# Redesigning a minibinder against a phage head closure protein

The starting design was a helical minibinder of 79 residues, modelled against a phage head closure protein from Lactobacillaceae. All structures and binding changes described here were computed, and none was checked by experiment.

Target sequence: MAKSKAQTTNSLKYSGELLELISGTDSDDRPVKKWKLKRKLWFEELGVTAQDKYLSKQAKTDVVYKIGIRLDKSITEKASHIKIDGVTYLITRIYTDRPNNRMELSLNYVD

Starting binder: SPVGPYMRALDEMEDYLPESQKEDYDEMMDLLLKYQKRRATRREKRRIRRLARMLAREMARQGKRKYARAAREVARIVQ

The two are predicted to dock like this:
């Protein structure tokens, strides 16, 4: 019986920026929203699987990247974007791996 | 990579750093990514070591032994 290979390699090799949607008012007391840098983040690049593509299609969207980051409960699909190498991505799905203090973000292009 | 085993601990360490050290922390992390790609210069390696030792002292001051050790090991490993 063959033993499974233990995964011991850390692949946290990439950086990006976490953007957050900030709501406020302008000088005329009108609502405005804008994207503001919240913090840098460091991430692992994960593979986009056939299941990822299937689930994205069911939600009428797509996924072009999947990244792994440390758990950050402030991140939401509606109020968070990820910027990598000058390109901004929206978050189409979040999976939380609480026992390992990690989360996975499925990303698609904005517009 | 020789620092790979410590990178997740260094990422977690950010949650405990005072605001005054966040720019230095960001610099250390960016340089470590460059080091992992084998693209850090000798000067950049010295900068990593200096920053890692500084952050290790802060974690030690807070009693965060896991993170202090990870930062000290990175300082020892990066040559």
């Amino acid at each position: 019986m063959a033993k499974s290979k233990a995964q011991t390699t850390n692949s946290l090799k990439y950086s990006g920026e976490l953007l957050e949607l900030i709501s406020g008012t302008d000088s005329d007391d009108r609502p405005v929203k804008k994207w503001k840098l919240k913090r840098k983040l460091w991430f692992e690049e994960l593979g986009v699987t056939a299941q990822d593509k299937y689930l994205s299609k069911q939600a009428k969207t797509d996924v072009v990247y999947k990244i792994g980051i440390r758990l950050d409960k402030s991140i939401t699909e509606k109020a968070s974007h990820i910027k990598i190498d000058g390109v901004t991505y929206l978050i189409t799905r979040i999976y939380t791996d609480r026992p390992n203090n990690r989360m996975e973000l499925s990303l698609n292009y904005v517009d | 990579s020789p620092v790979g085993p410590y990178m997740r601990a260094l990422d977690e360490m950010e949650d405990y750093l005072p605001e005054s050290q966040k720019e230095d922390y960001d610099e250390m992390m960016d340089l470590l990514l460059k080091y992992q790609k084998r693209r850090a210069t000798r000067r950049e390696k010295r900068r990593i070591r200096r920053l890692a030792r500084m952050l290790a002292r802060e974690m030690a001051r807070q009693g965060k032994r896991k993170y202090a050790r990870a930062a000290r090991e990175v300082a020892r490993i990066v040559q």

The binder laid two helices against a site made mostly of strands. On helix 1, Met7 touched target Leu12, Arg8 paired with target Glu44, and Asp11, Glu14 and Asp15 formed salt bridges with target Arg70. On helix 2, Tyr25, Asp26, Met29, Asp30 and Leu33 gathered around target Trp42, while Gln36 hydrogen-bonded to the backbone of target Leu12.

Each candidate was made from the best design so far, the incumbent, and compared with it.

Candidate 1. D11A removed an aspartate that touched target Leu12 and held target Arg70 through a salt bridge and a backbone hydrogen bond. Carrying it, the binder was predicted to interact far more weakly than the incumbent. No reliable placement emerged, suggesting that the starting interface depended on this carboxylate.

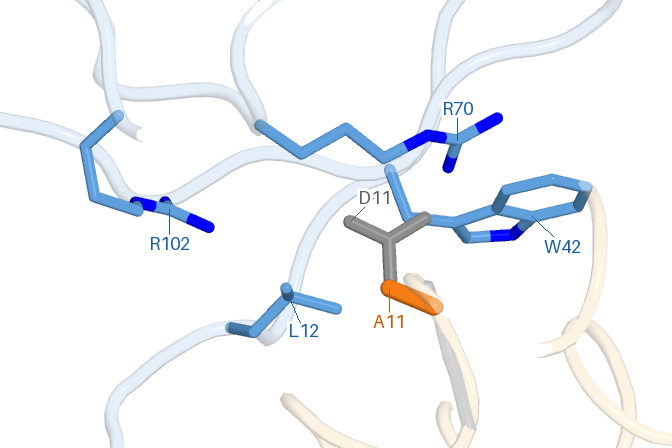
D11A overlaid on the earlier pose near target Leu12, Arg70 and Arg102, with the old side chain gray, the new one orange and target residues blue. Dashes in these pictures mark polar contacts in a single prediction; the discussion ignores those that don't recur across predictions.

Candidate 2. R8Y+Y16D replaced Arg8, which paired with target Glu44 but lay against the like-charged target Arg102, and Tyr16, which had no lasting contact. The pair seemed to help predicted binding and became the incumbent. Tyr8 rested against target Ser11, Leu12 and Arg102 and hydrogen-bonded to Glu44 and the Asn10 backbone. Binder Glu12 gained a hydrogen bond to target Asn101, while Asp16 stayed clear. Trading charge repulsion for ring packing was a plausible benefit, though the two mutations were not separated here.

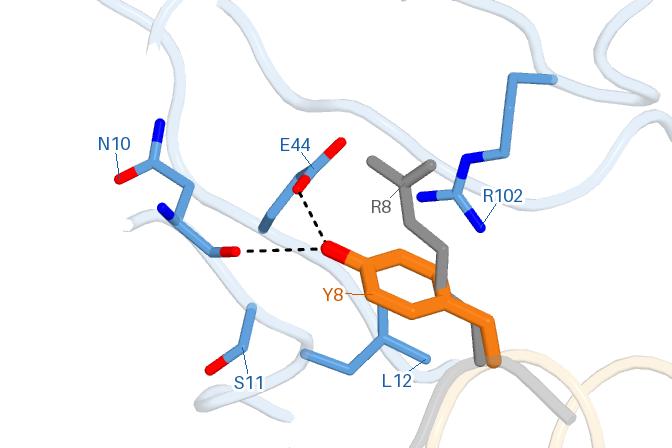
R8Y among target Asn10, Ser11, Leu12, Glu44 and Arg102.

Candidate 3. D11A was tried on the new incumbent, where Asp11 kept its earlier contacts and also formed a salt bridge with target Arg102. The prediction placed it above the incumbent, and it was carried forward. Ala11 simply nestled against target Arg70. Binder Tyr8 gave up its bond to target Asn10 and gained contact with Ile69 and Arg70, while binder Glu14 lost some packing against Arg70. The small alanine probably let the neighboring ring settle in, an option missing when position 8 was arginine. The same mutation thus had opposite effects in different backgrounds.

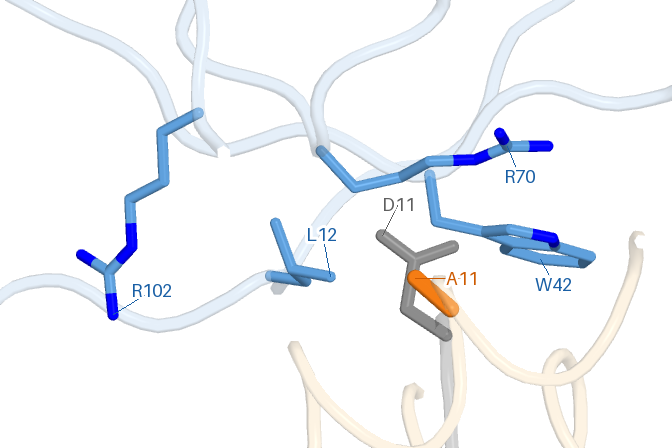
D11A beside target Leu12, Trp42, Arg70 and Arg102.

Candidate 4. Y8F+Q36M altered Tyr8, whose hydroxyl bonded to target Glu44, and Gln36, which bonded to target Ser11 and the Leu12 backbone. The variant looked like a worse binder than the incumbent in the model. Phe8 kept the ring contacts without the hydrogen bond, and Met36 only grazed target Ser11, Leu12 and Lys13. Either loss of polar contact could have been responsible.

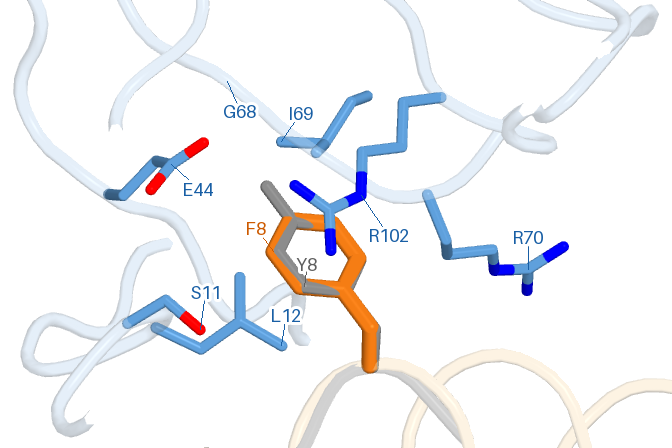
Y8F surrounded by target Leu12, Glu44, Ile69, Arg70 and Arg102.

Candidate 5. Y25R+D30H replaced Tyr25, by now only brushing target Trp42, and Asp30, which formed a salt bridge with target Lys40. This binder was predicted to underperform the incumbent by a wide margin. Both new residues merely skimmed Trp42, the binder shifted, and its Leu33 lost target Ser15. Removing an acid and adding a positive charge probably suited the Lys40 region poorly, but the blame could not be divided.

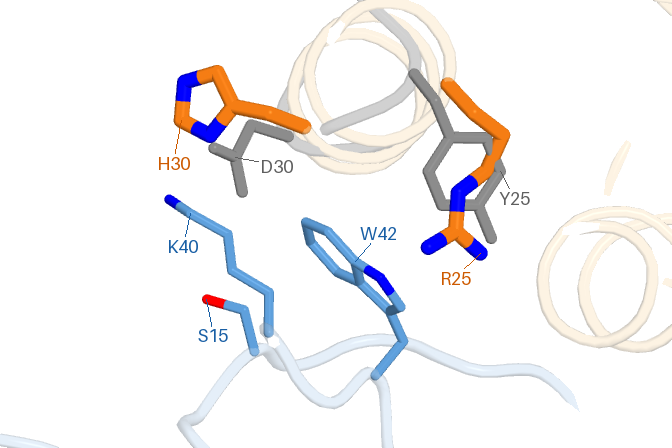
Y25R+D30H near target Ser15, Lys40 and Trp42.

Candidate 6. A11W put the largest side chain where alanine had rested against target Arg70. With it, the computed interaction was much weaker than the incumbent's. The model found no dependable arrangement, most likely because an indole could not fit beside binder Tyr8 and target Arg70.

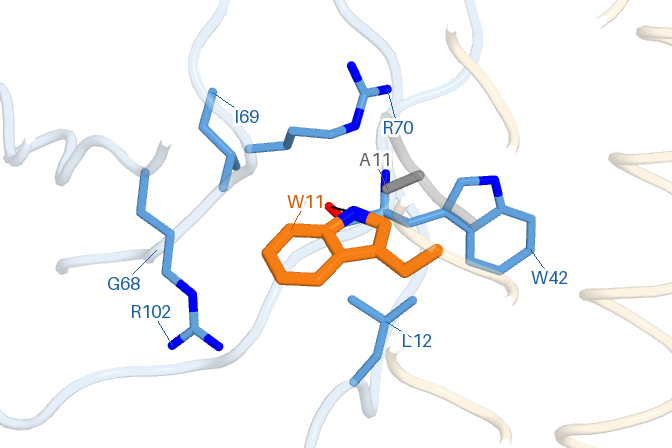
A11W with target Leu12, Trp42, Ile69, Arg70 and Arg102.

Candidate 7. Y25S removed the ring that lightly touched target Trp42. The mutation seemed to hurt predicted binding badly. Ser25 made no persistent contact, and over on helix 1, Glu14 lost its salt bridges to target Arg39 and Arg70. The ring may have helped brace the two helices against the target, doing more than its faint contact implied.

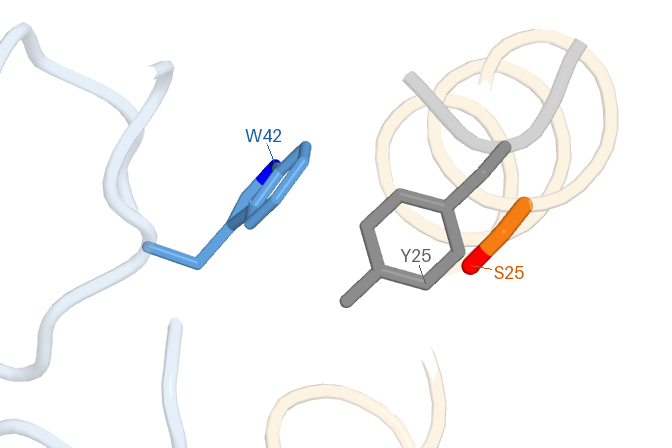
Y25S next to target Trp42.

Candidate 8. Y8R restored the original arginine in place of the tyrosine lying among target Leu12, Glu44, Ile69, Arg70 and Arg102. The calculation put it far below the incumbent, with no trustworthy docking. Arginine presumably lost the ring's packing and brought positive charge back beside the target's arginines, now without Asp11 to offset it. This supported Tyr8 as the useful part of candidate 2.

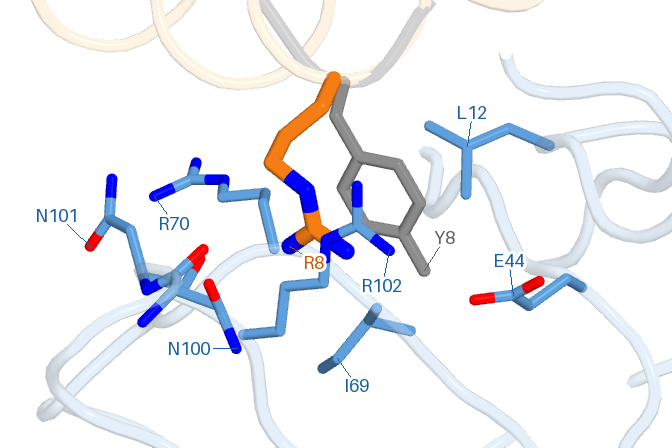
Y8R overlaid on the earlier pose near target Leu12, Glu44, Arg70 and Arg102.

Candidate 9. Y8A+Y25V shrank both Tyr8, with its packing and bond to target Glu44, and Tyr25, at the edge of target Trp42. The variant looked like a much poorer binder in the prediction, and its position on the target was unresolved. Since single replacements of either ring had already been costly, both mutations could have contributed.

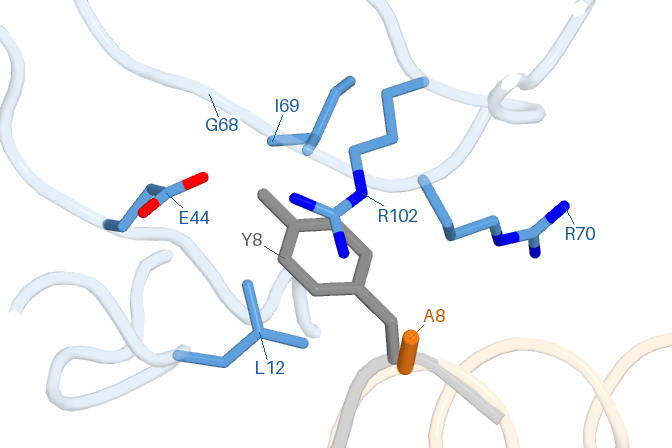
Y8A overlaid on the earlier pose near target Leu12, Glu44, Ile69 and Arg70.

Candidate 10. D15E lengthened an acid that formed a salt bridge with target Arg70. The binder was predicted to roughly match the incumbent, which stayed in place. Glu15 kept the bridge and added packing against Arg70, but approached the like-charged target Asp72. Elsewhere, the backbone of binder Ala11 bonded to Arg70 and binder Asp30 bonded to target Trp42, while binder Glu14 lost target Arg39. The gains and losses apparently cancelled.

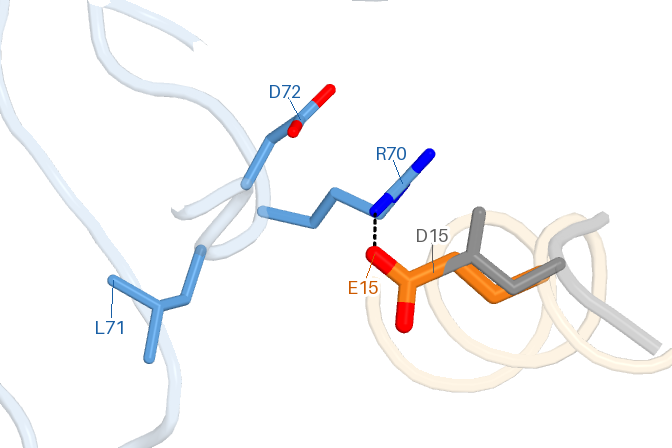
D15E alongside target Arg70, Leu71 and Asp72.

Candidate 11. M29I replaced a methionine lying against target Trp42. Carrying isoleucine, the binder was expected to interact far more weakly than the incumbent. No convincing complex formed in the model. A flexible, unbranched methionine can mold itself to an indole, which the shorter, branched isoleucine perhaps could not.

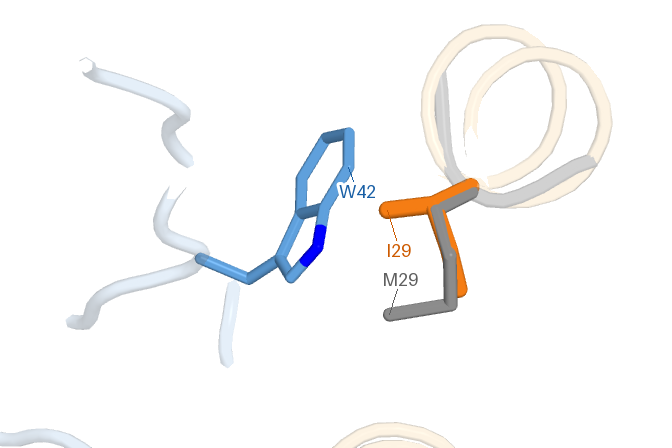
M29I overlaid on the earlier pose beside target Trp42.

Candidate 12. Y25F removed the hydroxyl from the tyrosine that skimmed target Trp42. It seemed to help binding in the model and became the incumbent. Phe25 made fuller contact with Trp42, and binder Asp30 gained a hydrogen bond to the same residue. Read alongside Y25S, this suggested that the ring was valuable and that the hydroxyl had hindered its seating.

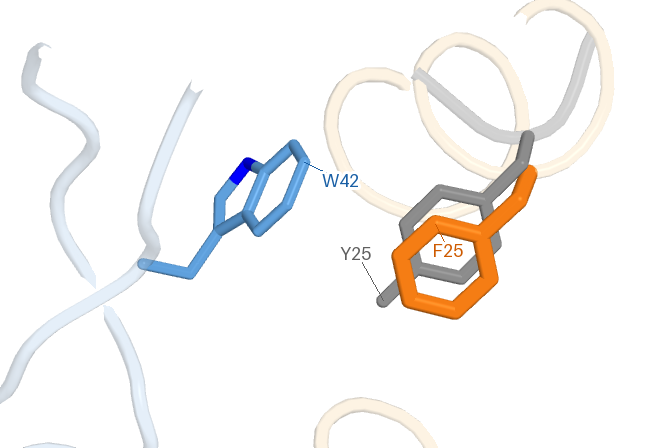
Y25F beside target Trp42.

Candidate 13. M29Y exchanged the methionine against target Trp42 for an aromatic residue. The prediction ranked it far beneath the incumbent and gave no credible placement. As with isoleucine, shape was the likely problem: a rigid ring may not have fitted the space that methionine filled.

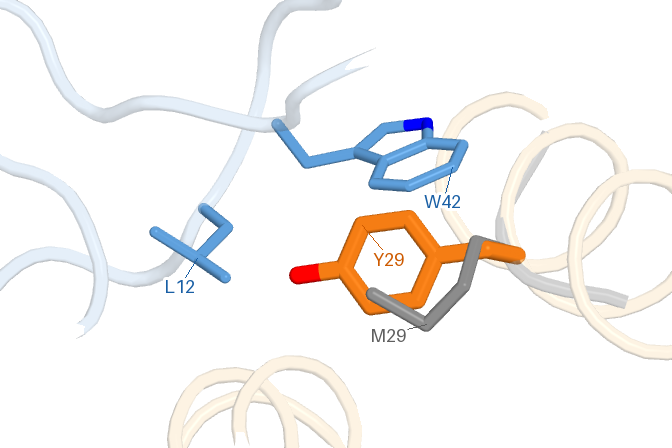
M29Y overlaid on the earlier pose near target Leu12 and Trp42.

Candidate 14. M7Q+Q36Y changed Met7, which touched target Leu12, and Gln36, which bonded to target Ser11 and the Leu12 backbone. The modelled variant looked like a far worse binder, and its docking was uncertain. One mutation made a greasy contact polar and the other swapped an amide for a bulky ring, so either might have disturbed the hold on this target loop.

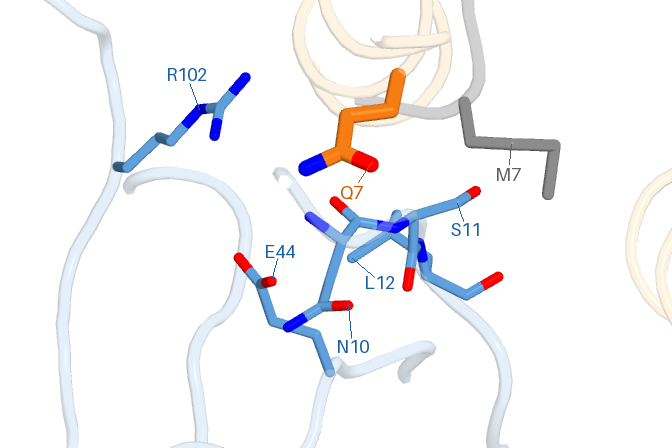
M7Q overlaid on the earlier pose near target Asn10, Ser11 and Leu12.

Candidate 15. M7L+A11E replaced Met7, against target Leu12, and Ala11, against target Arg70. This binder was predicted to fall well short of the incumbent. Leu7 lost touch with the target. Glu11 contacted Arg70, bonded to it through the backbone and formed a salt bridge with target Arg102. Binder Tyr8, however, lost target Ile69, Arg70 and a hydrogen bond to the Gly68 backbone. Glutamate may have crowded the ring out, though the lost Leu12 contact could also have mattered.

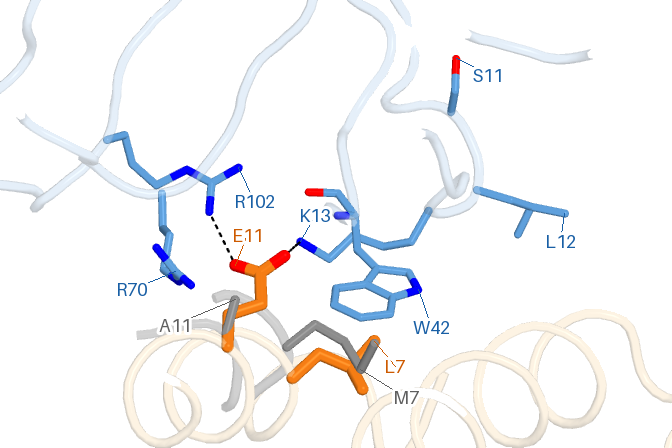
M7L+A11E near target Leu12, Arg70 and Arg102.

Candidate 16. A11S+E14D added a hydroxyl to the alanine against target Arg70 and shortened Glu14, which bridged target Arg39 and Arg70. With both, the computed interaction was far weaker than the incumbent's, and no well-defined complex appeared. Aspartate may have been too short to span the arginines, or serine too polar for its spot; neither was tested alone.

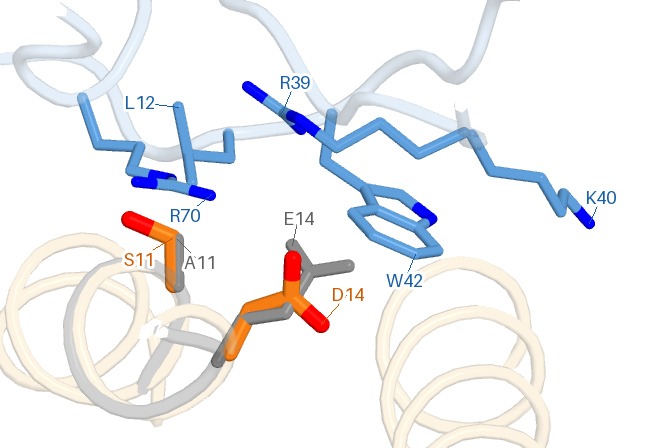
A11S+E14D overlaid on the earlier pose near target Leu12, Arg39 and Arg70.

Candidate 17. Y8W enlarged the ring at Tyr8, which hydrogen-bonded to target Glu44 and the Gly68 backbone. The mutation seemed to hurt predicted binding. Trp8 kept the surrounding packing, and the backbone of binder Ala11 gained a bond to target Arg70, but the hydroxyl's bonds were gone. As Y8F had hinted, a ring alone apparently could not replace tyrosine.

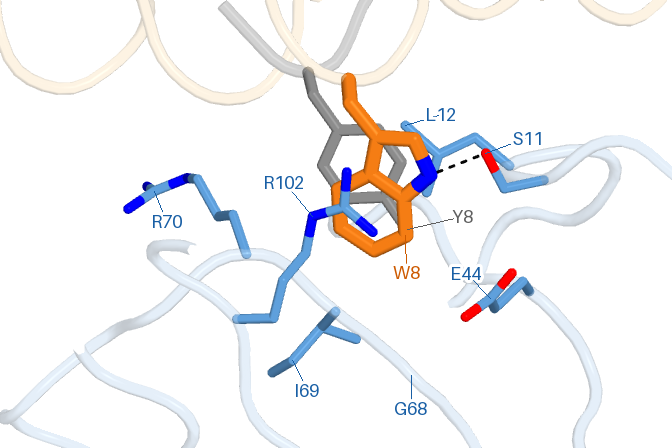
Y8W among target Leu12, Glu44, Gly68, Ile69, Arg70 and Arg102.

The best design overall was candidate 12, carrying R8Y+D11A+Y16D+Y25F. It was predicted to bind far better than the start, with a confidently modelled interface.

Final binder: SPVGPYMYALAEMEDDLPESQKEDFDEMMDLLLKYQKRRATRREKRRIRRLARMLAREMARQGKRKYARAAREVARIVQ

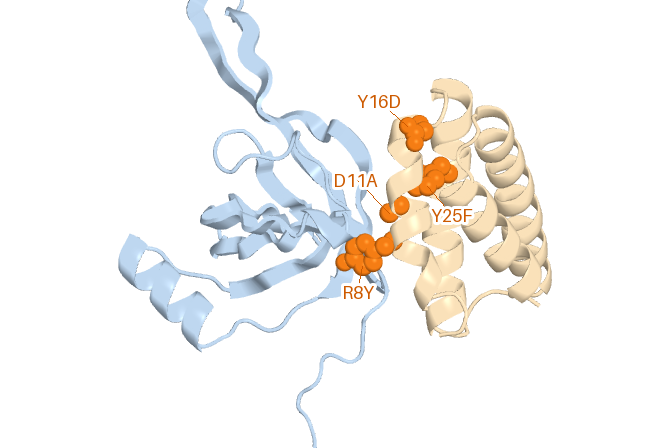
The final complex, with the target pale blue, the binder pale orange and the side chains that differ from the start as orange spheres.

On helix 1, the predictions favored tyrosine at binder position 8, with its ring among target Leu12, Ile69, Arg70 and Arg102 and its hydroxyl reaching Glu44 and Gly68. They favored alanine at 11, but only once that tyrosine was present. Acids at 14 and 15 served target Arg39 and Arg70, with either aspartate or glutamate tolerated at 15.

On helix 2, they favored phenylalanine at 25 and methionine at 29 against target Trp42, with Leu33 alongside. Met7, Asp30 and Gln36 also looked worth keeping for target Leu12, Lys40 and Ser11, although they were only changed in pairs with other residues, as was Glu14. The choices to avoid, by these predictions, were positive charge or loss of the hydroxyl at 8, bulk at 11, a small residue at 25, and branched or aromatic replacements at 29.